Our starting design was an 87-residue helical minibinder, modelled against a cystatin domain-containing protein from Brachionus.

Target sequence: MMTCGGLGQAQPVNEDIHDLVKQVKSQLATHAPGHENQDLEPISFRSQIVNGVNYFIKCKSGDQHVHLKVHKPLPHTQEGPTLTGVQTGKSDQDEVAFF

Starting binder: SAEELAQIREVGEQFLAFFRRTKGKGLSLDGYMDFAVETMVDFFGERAKDAIFDVLEEVFERAGMDVTRRMLERVFRRVMRRKRARR

This is the structural model for those sequences.
Amino acid sequence: MMTCGGLGQAQPVNEDIHDLVKQVKSQLATHAPGHENQDLEPISFRSQIVNGVNYFIKCKSGDQHVHLKVHKPLPHTQEGPTLTGVQTGKSDQDEVAFF
Amino acid sequence: SAEELAQIREVGEQFLAFFRRTKGKGLSLDGYMDFAVETMVDFFGERAKDAIFDVLEEVFERAGMDVTRRMLERVFRRVMRRKRARR
């Protein structure tokens, strides 16, 4: 069954999403202590066009899953992406959603 | 693919809404193109270039912005150079 709106579906990750997670990984120390030391495996993501892009990225983190909210600012600012939220305690069954 | 094109079109609609919301508020035409091209490549990969351009040409036209495929090509090369330098 097709979902209305298309962007209501999680997308498969690519090299650029892997790069985003790599760029914000150290910021996990303040949001979800301990997960900054895990191998994060991005699985899927959703996005919103704001002033820049909000990415909502499902990741496997050890035996757990976490969902990251990453804001990538408009390119002209020449600023890097920022980890703006983390949801922990997620399962493999939880689909990434906007938060 | 047809499914991927539909997804690119949906992101295109988000860009159109953003362009209409922000037109005249600090971004140049080049700024809009740069943001749209980089974001689309981030979402769909560089191999989707032709589909991305087809959609973006329509989106910019609907937003009343005078953008040609040649301009998008120039921006694409700039975006790709920037991404590869980061890696």
């Amino acid at each position: 069954m097709m979902t209305c709106g298309g962007l209501g579906q999680a997308q498969p990750v690519n090299e650029d999403i892997h790069d985003l997670v790599k760029q914000v990984k150290s910021q996990l120390a303040t949001h979800a202590p301990g997960h900054e030391n895990q191998d994060l495996e991005p699985i899927s993501f959703r996005s919103q066009i704001v002033n820049g892009v909000n990415y909502f990225i499902k990741c496997k983190s050890g035996d757990q899953h976490v969902h990251l909210k990453v804001h990538k600012p408009l390119p002209h600012t020449q600023e890097g992406p920022t980890l703006t939220g983390v949801q922990t305690g997620k399962s493999d069954q939880d689909e990434v959603a906007f938060f | 693919s047809a499914e991927e094109l539909a997804q690119i079109r949906e992101v295109g609609e988000q860009f159109l809404a953003f362009f209409r919301r922000t037109k005249g508020k600090g971004l140049s035409l080049d700024g809009y193109m740069d943001f749209a091209v980089e974001t689309m490549v981030d979402f769909f990969g560089e191999r989707a270039k032709d589909a991305i351009f087809d959609v973006l040409e329509e989106v910019f036209e609907r937003a009343g912005m005078d953008v040609t495929r040649r301009m998008l090509e120039r921006v694409f090369r700039r975006v790709m150079r920037r991404k590869r330098a980061r890696r």

The binder sat mainly on its first two helices. Its Phe15, Phe18 and Phe35 gathered around target Ile49, Phe43 lay against the target's strands, and Glu38 and Asp42 paired with target Lys72. All structures and binding outcomes here were computed, and none was measured.

## Design 1

We began with F35W+R86Y. Binder Phe35 rested on target Ile49, Gly52, Val53, Leu74 and Pro75, while Arg86 hydrogen-bonded to target Gln23. Predicted affinity fell. Tryptophan kept the same partners, but tyrosine lost the hydrogen bond and binder Phe18 left target Val50. Either swap could have been responsible.

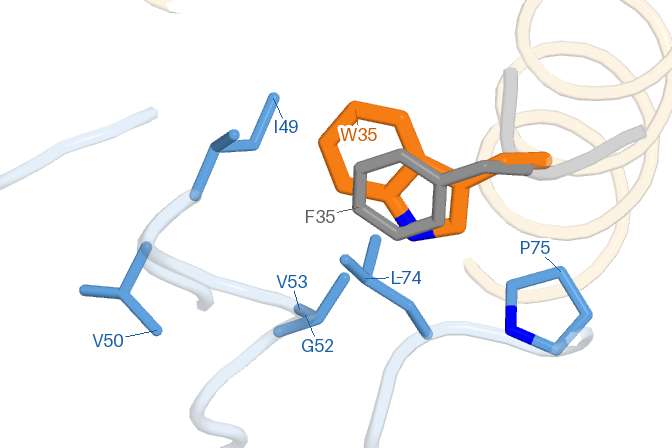
F35W near target Ile49, Val53, Leu74 and Pro75, with the old side chain gray, the new one orange and target residues blue. Throughout, dashed lines are the polar contacts of just the one model drawn; the text goes by what most predictions agree on, which may be fewer bonds.

## Design 2

In F18I+R82E, binder Phe18 had covered target Ile49 and Val50, and Arg82 had grazed target Pro75. The design was predicted to bind more weakly. Isoleucine reached only Ile49, glutamate found no steady partner, and neighboring hydrophobic contacts loosened, perhaps for want of the ring.

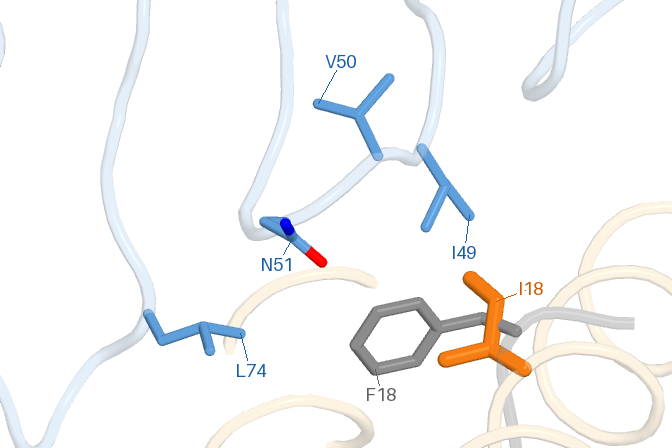
F18I beside target Ile49 and Val50.

## Design 3

E10D+F18S changed the same ring along with binder Glu10, which lay against target Leu7. It scored below the starting design. Both shorter side chains merely brushed the target, suggesting that reach mattered along helix 1.

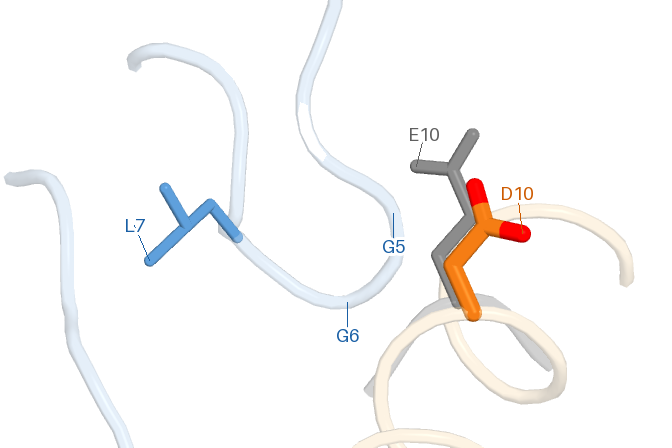
E10D beside target Gly6 and Leu7.

## Design 4

F18M+K83I replaced binder Phe18 again, plus Lys83, the salt-bridge partner of target Asp16. Predicted affinity fell sharply. Methionine only skimmed the patch around target Val50, and isoleucine made no lasting contact. Binder Arg86 took over the bridge, apparently without making up the loss.

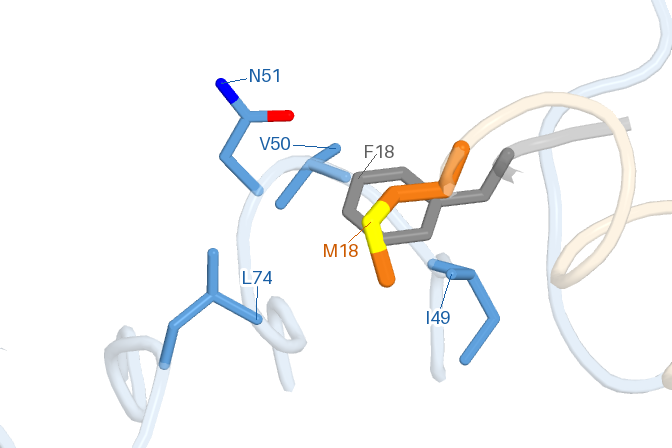
F18M near target Ile49, Val50, Asn51 and Leu74.

## Design 5

Next came D42N+F44K. Binder Asp42 bonded with target Asn14, Tyr55 and Lys72, while Phe44 lightly touched target Gln11 and Asn14. This was a far poorer predicted binder. Its placement was too uncertain to read contacts from, though removing the charge facing Lys72 may have contributed.

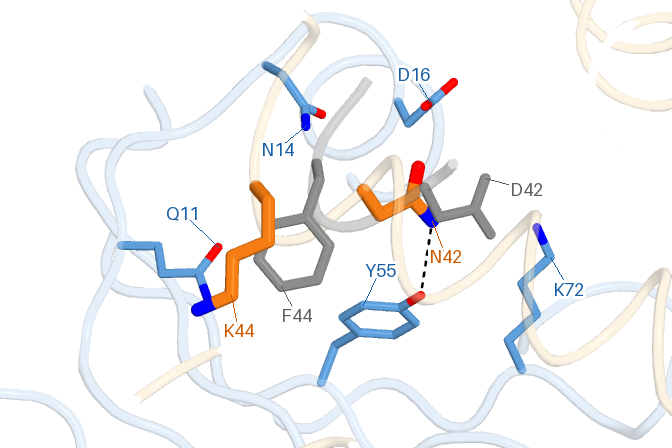
D42N+F44K with target Gln11, Asn14, Asp16, Tyr55 and Lys72.

## Design 6

G45K stood alone, at a binder loop glycine that grazed target Asn14. Predicted affinity dropped. Lysine packed against Asn14 and bridged to target Asp16, but binder Asp42 lost its bond to target Tyr55. Possibly the loop needed glycine's flexibility more than another salt bridge.

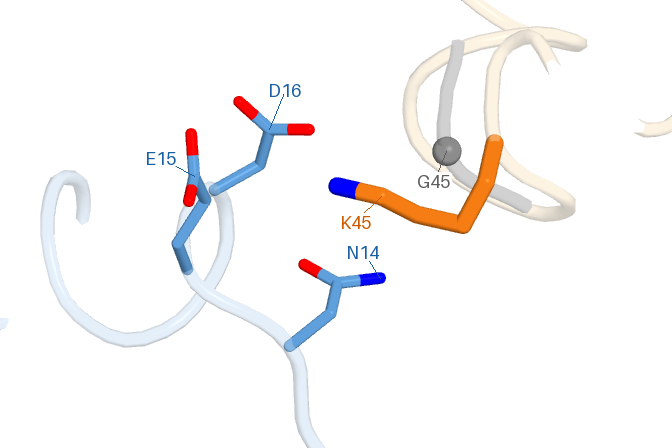
G45K beside target Asn14, Glu15 and Asp16.

## Design 7

E10T+K83F revisited the binder residues touching target Leu7 and Asp16. The design was predicted to bind much more weakly, and the model could not place it reliably. Both designs lacking Lys83 had now fared badly, hinting that its charge mattered, though each carried another swap.

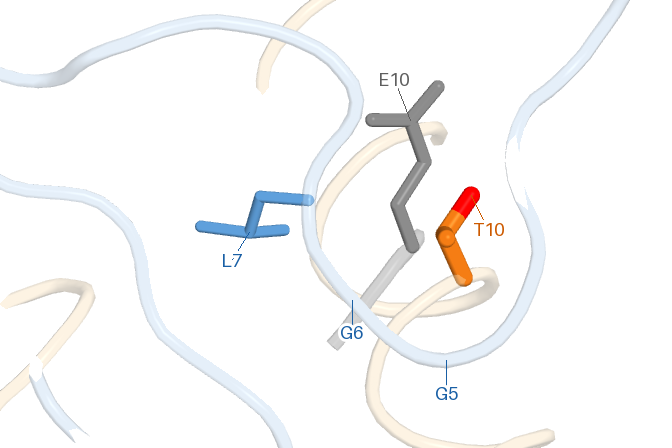
E10T near target Gly5, Gly6 and Leu7.

## Design 8

In E3R+F43M, binder Glu3 had barely reached target Gln9, while Phe43 had lain on target Phe45, Ser47, Val53 and Tyr55. Predicted affinity rose, and this became the incumbent. Arginine only brushed target Ala10. Methionine gave up Val53 but added a backbone hydrogen bond to target Gln11, where binder Phe44 now packed too. A flexible side chain may have let helix 2 settle, although neither swap was tested alone.

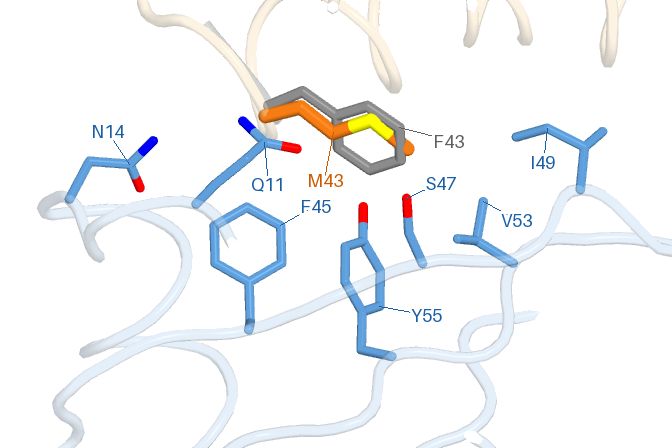
F43M among target Gln11, Asn14, Phe45, Ser47 and Tyr55.

## Design 9

Q7I+M43Y altered binder Gln7, which skimmed target Gln9 through Gln11, and the new methionine on the strands. It scored far below the incumbent. Isoleucine hardly touched Gln11. Tyrosine bonded to the backbone of target Gln9, but the links from position 43 to target Asn14 and Tyr55 vanished. Its rigid bulk may have shifted the fit.

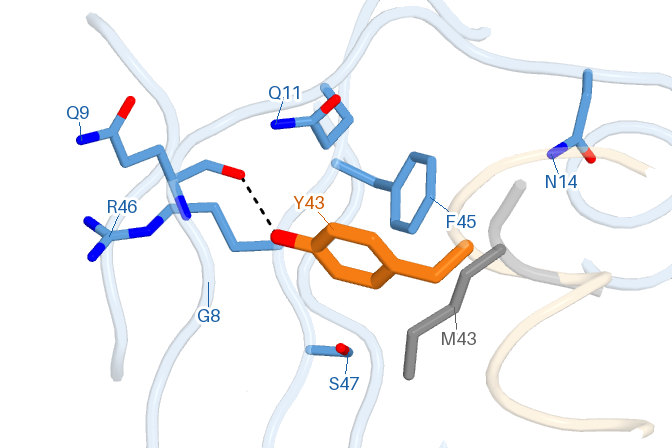
M43Y near target Gln9, Gln11, Phe45 and Ser47.

## Design 10

With E13Q+E38D, binder Glu13 had no steady partner, and Glu38 by now only grazed target Lys72 and Pro75. The result was a poorer predicted binder. Glutamine stayed uninvolved, while aspartate bridged to Lys72 and packed against Pro75. Those contacts did not explain the decline.

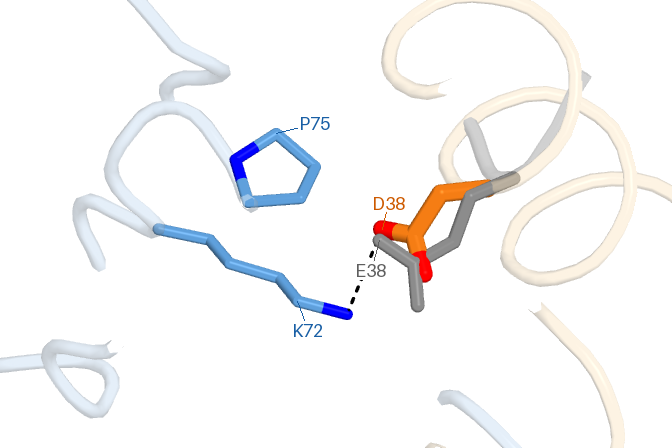
E38D beside target Lys72 and Pro75.

## Design 11

Q7E+K23P changed binder Gln7, loosely beside target Gln9 through Gln11, and Lys23, a loop residue without steady contact. Predicted affinity fell. The interface hardly changed, so proline may instead have strained the binder's loop.

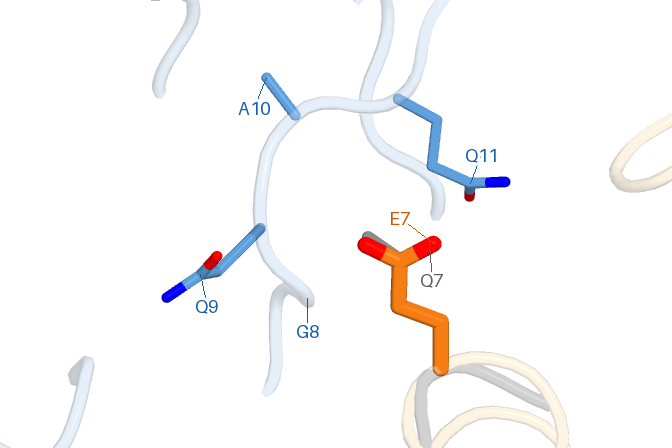
Q7E near target Gln9, Ala10 and Gln11.

## Design 12

E10W+E13D replaced two binder glutamates, neither steadily touching the target in the incumbent. The design was predicted to bind more tightly, and both swaps were kept. Aspartate made no lasting contact, but tryptophan spread across target Gly6, Leu7 and Gly8. Glycines leave backbone exposed for a broad ring to cover, making tryptophan the likelier contributor.

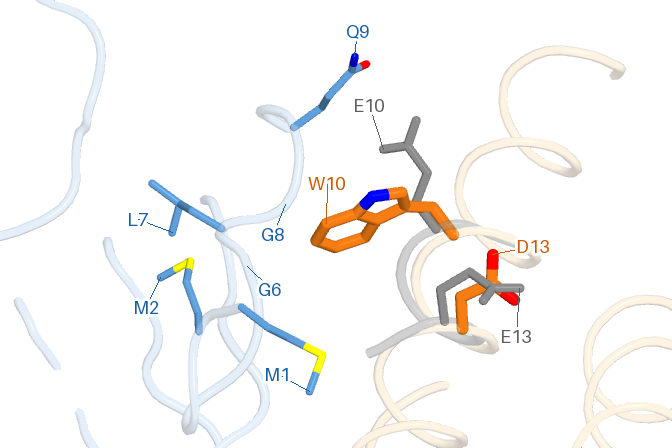
E10W+E13D with target Gly6, Leu7 and Gly8.

## Design 13

G31Q added a side chain in binder helix 2, where glycine had no stable contact. It scored above the incumbent and replaced it. Glutamine packed against target His76, taking over from binder Leu27. The gain could reflect that contact, a steadier helix, or both.

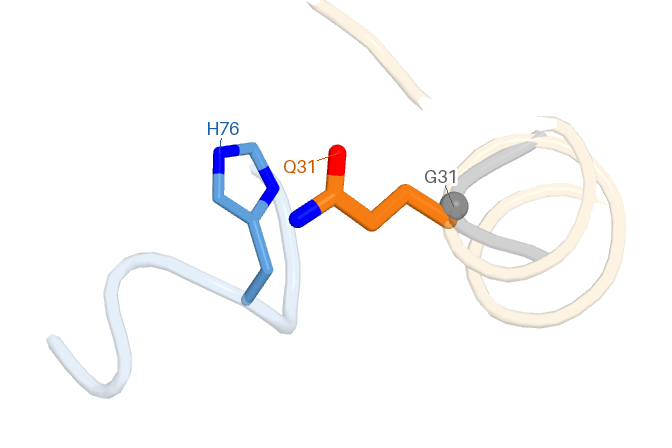
G31Q beside target His76.

## Design 14

In R21F+L27I, binder Arg21 had hydrogen-bonded to the backbone of target Ile49, and Leu27 had leaned on target Leu74. Predicted affinity declined. Phenylalanine found no steady partner and isoleucine barely reached Leu74, so both losses plausibly counted.

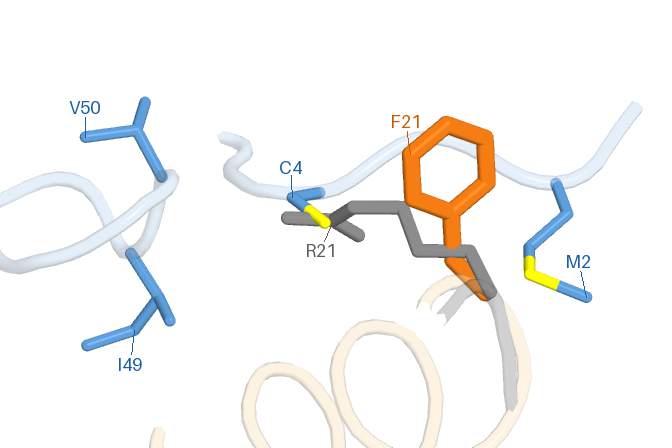
R21F near target Ile49 and Val50.

## Design 15

F35I changed only the binder ring spanning target Ile49, Gly52, Val53, Leu74 and Pro75. It was predicted to bind far more weakly. Isoleucine retained just Leu74 and Pro75, suggesting that a hydrophobic side chain also needed enough reach to span this patch.

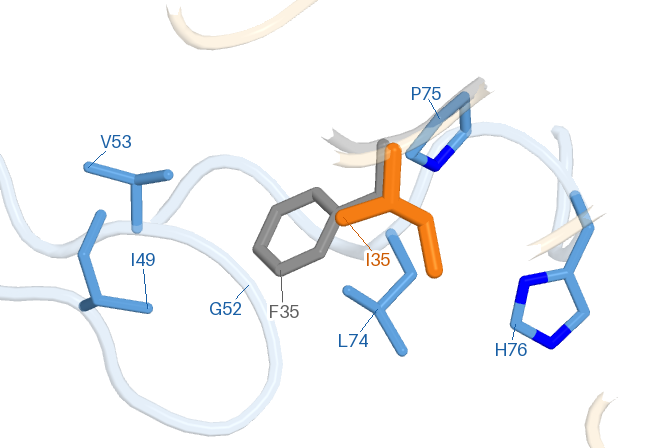
F35I among target Ile49, Gly52, Val53, Leu74 and Pro75.

## Design 16

F15Y+R21V changed two binder residues meeting target Ile49, Phe15 through packing and Arg21 through its hydrogen bond. Predicted affinity fell steeply. Tyrosine still packed there, but valine made no steady contact. The lost bond probably hurt, and the added hydroxyl may have too.

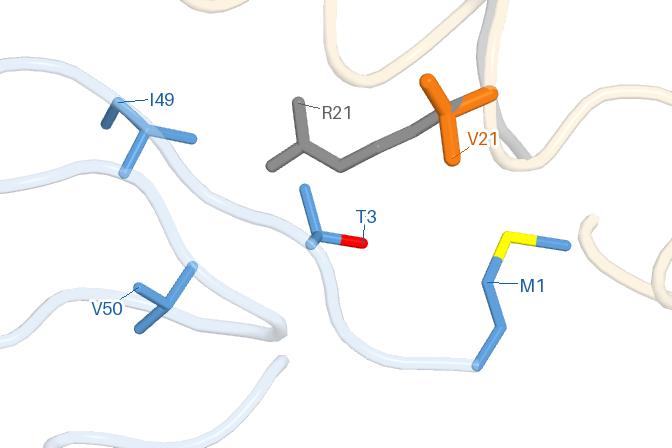
R21V near target Ile49 and Val50.

## What the predictions favor

Design 13 was the best overall, carrying E3R+E10W+E13D+G31Q+F43M. It was a far better predicted binder than the start, with a confidently modelled interface.

Final binder: SARELAQIRWVGDQFLAFFRRTKGKGLSLDQYMDFAVETMVDMFGERAKDAIFDVLEEVFERAGMDVTRRMLERVFRRVMRRKRARR

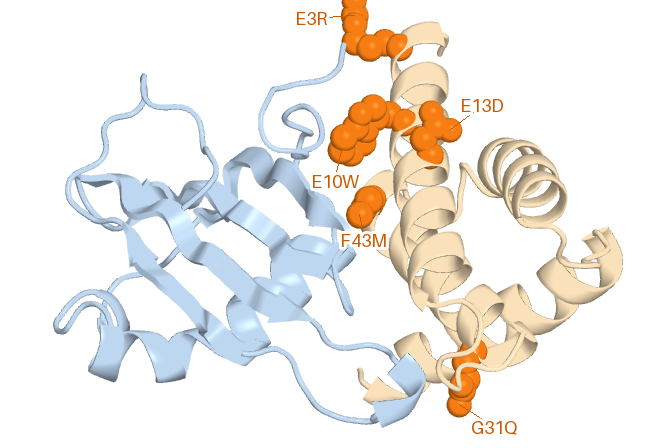
The whole final complex, with the target pale blue, the binder pale orange and side chains differing from the start as orange spheres.

The predictions favored covering the target's hydrophobic patch around Ile49, Val50, Val53 and Leu74 with phenylalanines at binder positions 15, 18 and 35, with the clearest evidence at 35. Around that core, the best design placed tryptophan at 10 over the target's glycine-rich loop, glutamine at 31 against target His76, and flexible methionine at 43 on the strands.

They also favored keeping the binder's polar anchors: Arg21 for the backbone of target Ile49, Asp42 for target Lys72, and Lys83 for target Asp16. These lessons were less certain because they came from paired swaps. The changes to avoid were shrinking the central rings, removing those charges, and putting lysine in place of binder Gly45, where even a new salt bridge came with weaker predicted binding.